A binding site made mostly of β-strands poses a problem of fit: a binder must cover exposed nonpolar side chains while accommodating the polar and charged groups among them. Here that site belongs to a secreted protein from Pseudomonadota, possibly one domain of it, and the binder is an 83-residue minibinder.

Target sequence: MQRQSRLLMGGLAIAGLLVSPALRAQDISSLPLPLQDKIAVAKEACAEFDGGEFALGWGAIERVDLDGDLVADWVLNESGFACSSAVSVYGGTGGNMSHFLVDGQVSSLLNQGWEVVSHGRYRVVLANVHGSQCDGINPTPCVTSSVWDGEAKEWRSASADWE

Starting binder: MKIKSKVEKDEEFEELLKELPKIIEEAIEEFLKSKKKKGHQVSEFKTPKKDFLVIIFLKKDKKGEIKFIPFFIAFKNKENLNQ

All structures and binding outcomes here are computed, not measured. Each candidate is compared with the parent sequence, the best design up to that point.

F57, on the binder's second strand, touches target L126, V143 and W162. Which binds more strongly, the F57L candidate or the parent sequence? The candidate is predicted to be far stronger, and F57L is carried forward. Leucine keeps those partners, while binder M1, I55 and I69 gain target S146, V124 and D161, respectively. Although binder D51 loses its salt bridge to target R121, the smaller side chain may let the surfaces settle together.

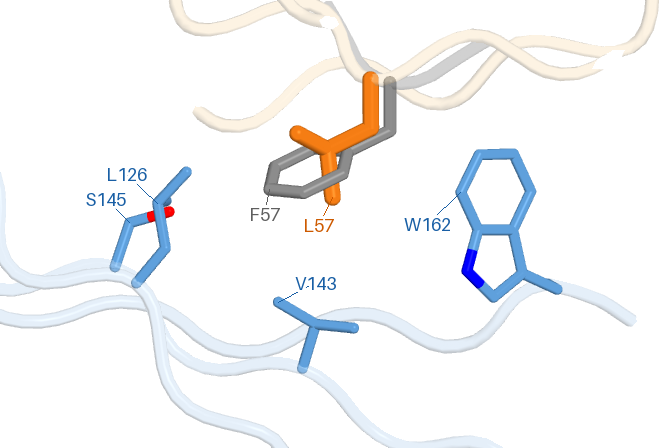
F57L, with the old side chain gray, the new one orange, and target L126, V143, S145 and W162 blue. In every panel, a dashed line is a polar contact in that particular model; a bond that most other predictions lack is treated as absent in the text.

Binder L58 only grazes target W162. Does L58P leave affinity intact? No, predicted affinity drops. Proline makes no lasting contact, and the recently gained contacts with target S146 and D161 disappear. Lacking a backbone NH, proline probably disturbs the strand.

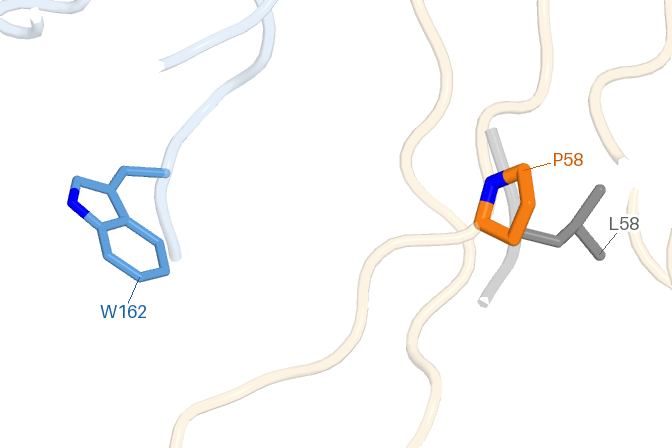
L58P beside target W162.

Next along that strand, K59 rests against target W162. Is K59E at least as good as the parent sequence? No, it is predicted to fall short. Glutamate still reaches W162, though binder M1 loses target S146. The electron-rich tryptophan ring may prefer a positive neighbor.

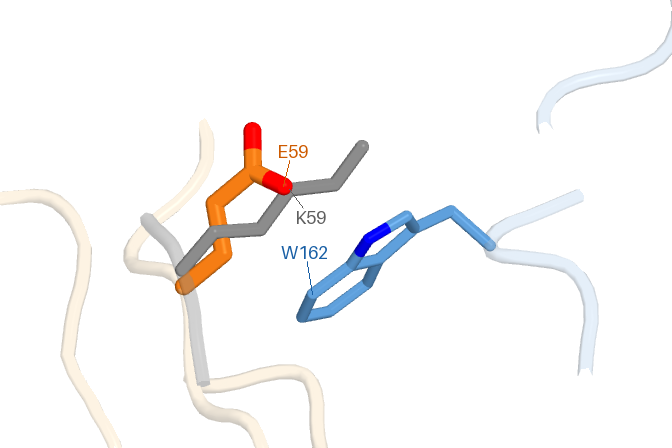
K59E beside target W162.

H40, on the binder's first strand, meets target V117, while L53, on the second, meets target Y122 and V147. Would binding be better or worse after H40S/L53N? Far worse, by prediction, and the binder can no longer be placed reliably. Small polar replacements plausibly cover this nonpolar surface poorly, but neither edit can be blamed individually.

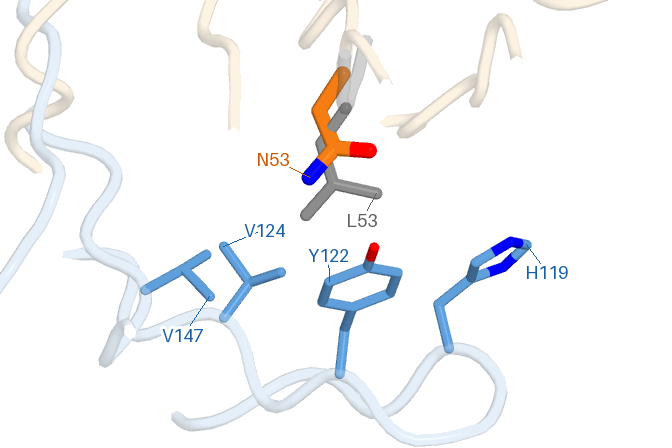
L53N, overlaid on the parent sequence's pose, with target H119, Y122, V124 and V147.

K59P replaces the lysine lying against target W162 with proline. Which binds more strongly, candidate or parent sequence? The parent sequence, by a large computed margin. The candidate finds no dependable binding arrangement. As at position 58, proline likely disrupts the strand, and here it also removes a charge.

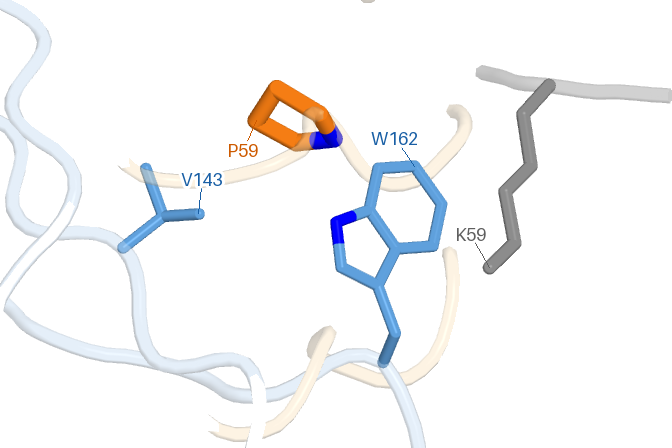
K59P, overlaid on the parent sequence's pose, with target V143 and W162.

On the binder's third strand, I69 contacts target A160, D161 and W162. Does I69M preserve affinity? Yes, predicted affinity is about the same, and the parent sequence stays. Methionine keeps these neighbors and adds target V143, so an extra contact need not bring a benefit.

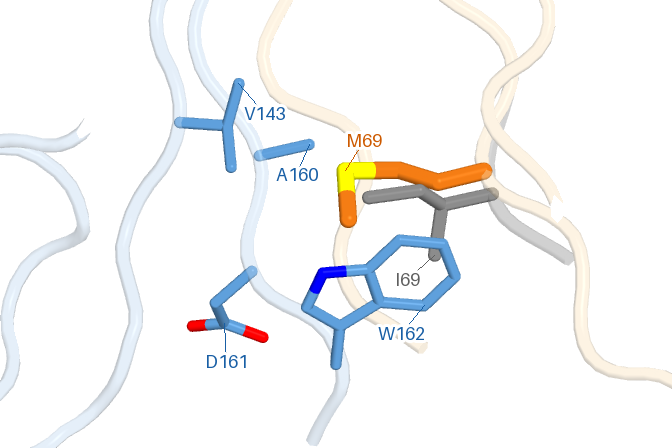
I69M among target V143, A160, D161 and W162.

V42, on the first strand, touches target H119 and forms a backbone hydrogen bond with it. Does V42I meet the standard of the parent sequence? Yes, it is predicted to surpass it, and the edit is kept. Isoleucine retains both interactions and reaches target V117. Its extra carbon probably fills spare room, outweighing binder M1's lost contact with target S146.

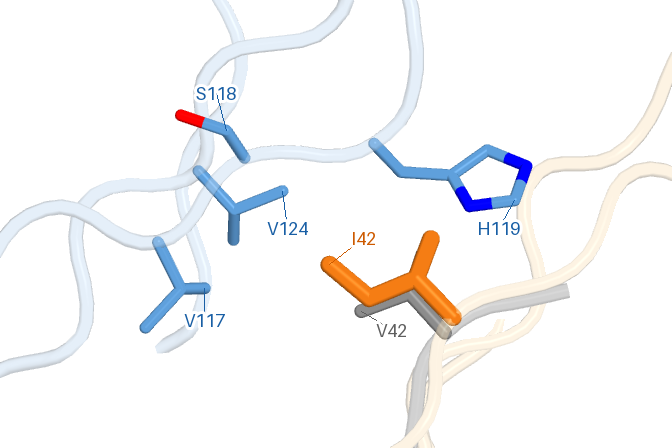
V42I with target V117, S118, H119 and V124.

F75, on the third strand, lies against target Y122, V147 and D149. Would the binder do better or worse after F75L? Worse, according to the prediction. Leucine holds only Y122, apparently lacking the ring's reach across this patch.

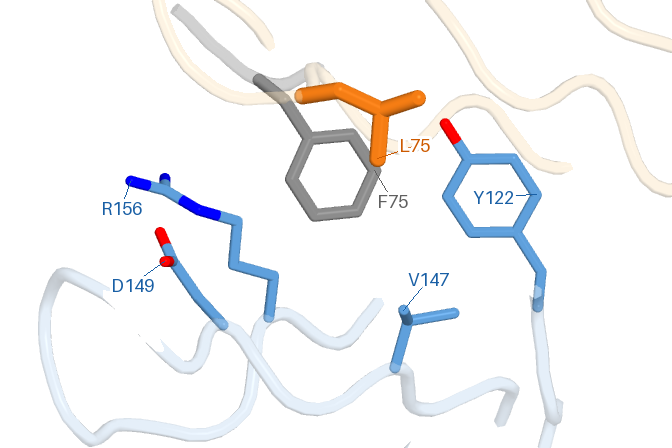
F75L with target Y122, V147, D149 and R156.

F75Y instead adds a hydroxyl to the ring touching target Y122, V147 and D149. Which version binds more strongly? The parent sequence is expected to. Tyrosine loses V147, and binder I73 loses target S145. Accommodating the hydroxyl may pull the ring away from its nonpolar seat.

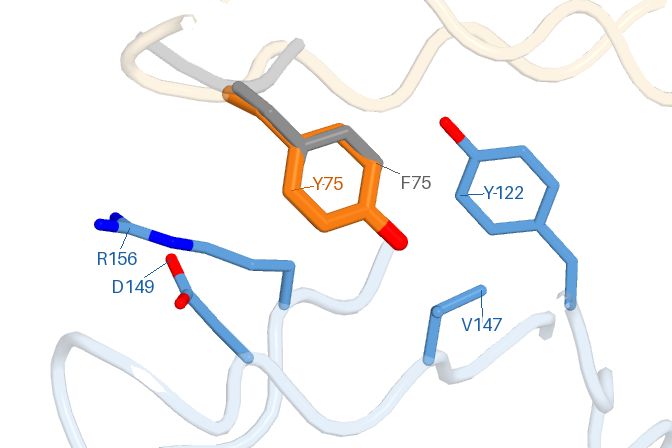
F75Y with target Y122, V147, D149 and R156.

E44, on the first strand, leans on target Y122 and hydrogen-bonds to it. Does E44F leave affinity intact? No, computed affinity falls. Phenylalanine still touches Y122 but cannot supply the hydrogen bond, suggesting that polar chemistry matters here.

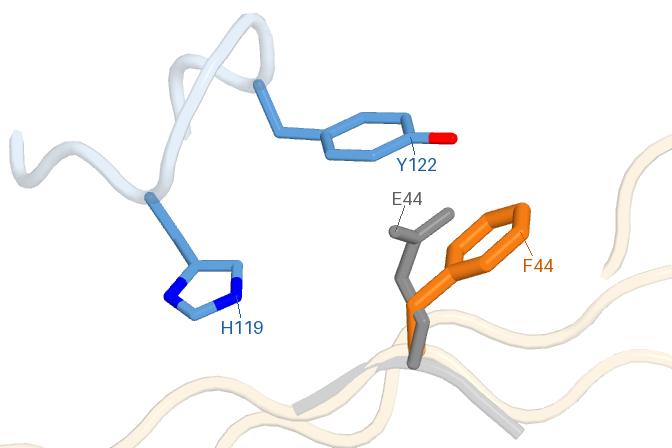
E44F near target H119 and Y122.

F75E puts a carboxylate where the binder's ring meets target Y122, V147 and D149. Does it at least match the parent sequence? No, its predicted binding is weaker. Glutamate touches and hydrogen-bonds to Y122 and forms a salt bridge with target R121, while binder A74 gains a backbone hydrogen bond to target R156. These gains apparently cannot repay the loss of V147 and D149, or of neighboring contacts with target T144 and S145.

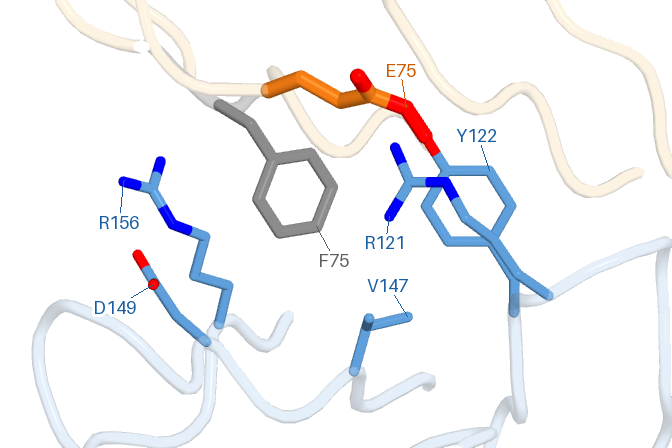
F75E with target R121, Y122, V147, D149 and R156.

Binder H40 touches target V117, while F72, on the third strand, merely brushes target A158. Would binding be better or worse after H40V/F72I? Better, in the prediction, and both edits are carried forward. V40 spans target V117 and L126, while I72 remains marginal. Binder M1 gains target S107 and binder S5 hydrogen-bonds to target S157, though binder F71 loses target T144. Valine plausibly suits its nonpolar neighbors, but the edits' contributions cannot be separated.

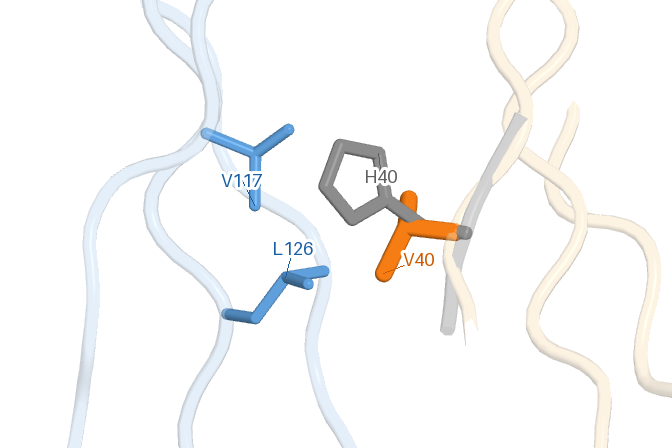
H40V with target V117 and L126.

Binder L57 sits against target L126, V143 and W162. Which binds more strongly, L57V or the parent sequence? Neither; they are predicted to be equivalent, and leucine stays. Valine gives up V143, which binder I69 picks up, and binder F71 loses target A160. Neighbors seem able to compensate for a smaller aliphatic residue.

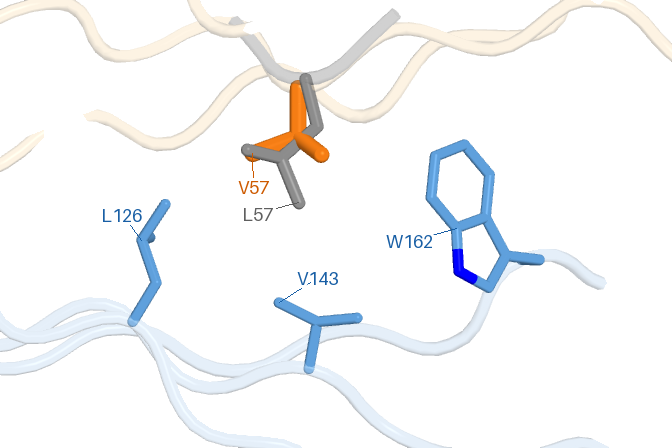
L57V with target L126, V143 and W162.

K59M swaps the lysine against target W162 for a neutral chain of similar length. Does affinity hold? No, it is predicted to drop. Methionine still touches W162; binder F71 regains target T144, while binder S5 loses its backbone pairing with target S157. Together with K59E, this suggests that positive charge matters beyond simple contact.

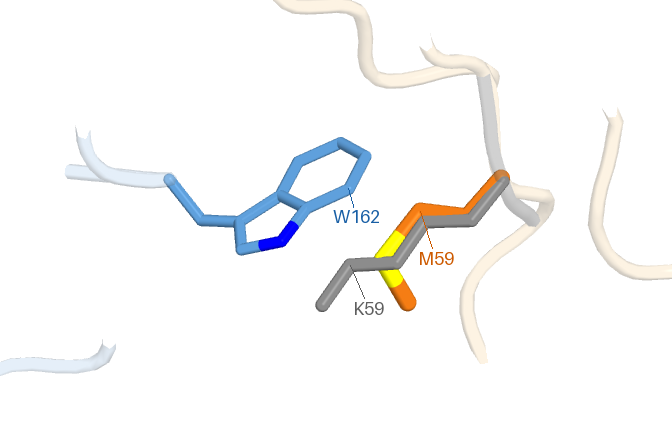
K59M beside target W162.

K59R replaces that same lysine, beside target W162, with arginine. Does it clear the bar set by the parent sequence? Yes, it matches it in predicted binding, though lysine stays. Arginine keeps both the contact and the charge, consistent with a cation–π attraction to tryptophan.

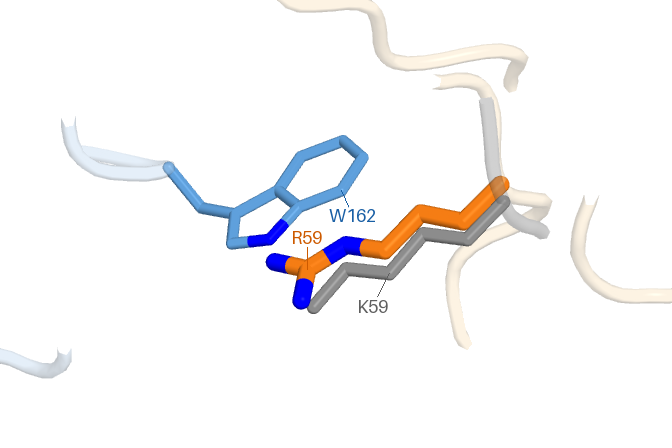
K59R beside target W162.

Binder E44 now forms a salt bridge with target R121, besides touching and hydrogen-bonding to target Y122. Would E44K bind better or worse? Worse, as modelled. Lysine preserves the Y122 interactions but loses the bridge, and binder V40 and I42 shed contacts with target L126, V117 and V124. Repulsion from R121 may loosen the first strand's grip.

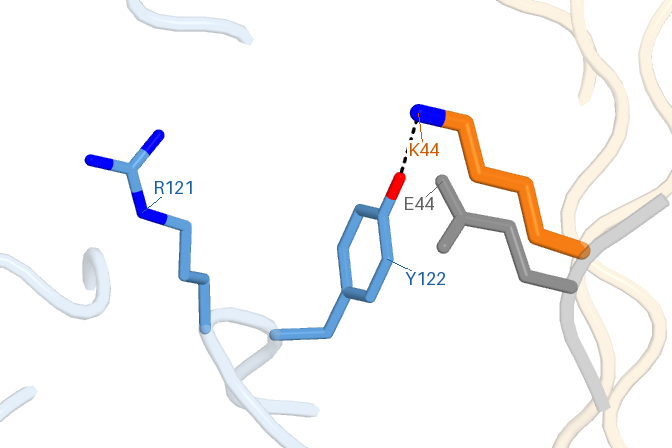
E44K near target R121 and Y122.

F71, on the third strand, covers target V143, S145, A158, S159 and A160. Which binds more strongly, F71W or the parent sequence? The parent sequence is predicted to be far stronger. Tryptophan meets target S145, R156, S157 and A158, the binder shifts, and its M1 and K2 lose hydrogen bonds to target S108 and S157. The larger ring probably cannot fit the original seat.

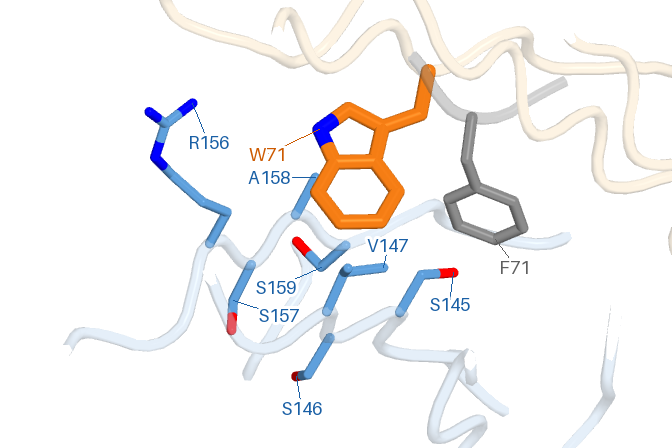
F71W with target S145, S146, V147, R156, S157, A158 and S159.

I55, on the second strand, touches target V124. Does I55W leave affinity intact? No, predicted affinity falls sharply. Tryptophan keeps V124, adds target S145 and V147, and hydrogen-bonds to S145. Yet binder M1 loses target F100, S107 and its backbone pairing with S108, suggesting that bulk here compromises the fit elsewhere.

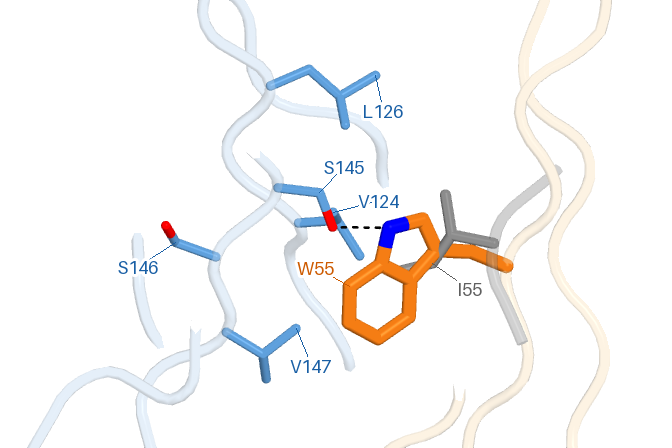
I55W with target V124, L126, S145, S146 and V147.

The best design overall carries H40V/V42I/F57L/F72I and is predicted to bind far better than the start.

Its sequence: MKIKSKVEKDEEFEELLKELPKIIEEAIEEFLKSKKKKGVQISEFKTPKKDFLVIILLKKDKKGEIKFIPFIIAFKNKENLNQ

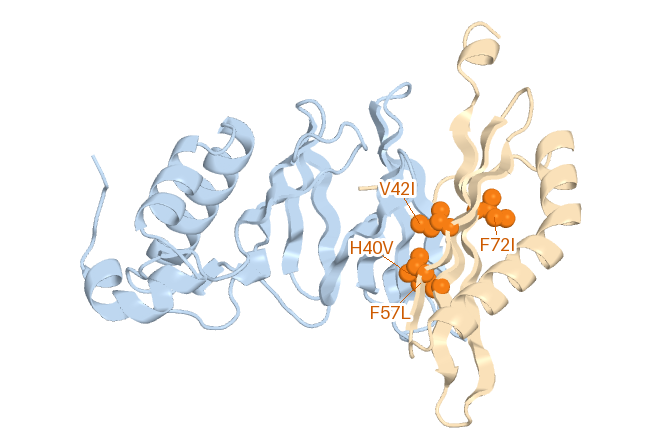
The final complex, with the target pale blue, the binder pale orange, and the H40V/V42I/F57L/F72I side chains as orange spheres.

The predictions favor a binder that covers the target's V117, V124, L126 and V143 with modest aliphatic side chains: isoleucine at 42 and 55, leucine or valine at 57, and valine at 40, tested only alongside F72I. Phenylalanine is preferred at binder position 71, over target S145 and A158, and at 75, against target Y122 and V147. Binder position 69 accepts isoleucine or methionine.

Around this core, they favor glutamate at binder position 44, facing target R121 and Y122, and lysine or arginine at 59, beside target W162, with binder M1 seated against target S108. They argue against proline in the second strand, tryptophan at 55 or 71, small polar residues at 40 and 53 together, and removing or reversing the charges at 44 and 59.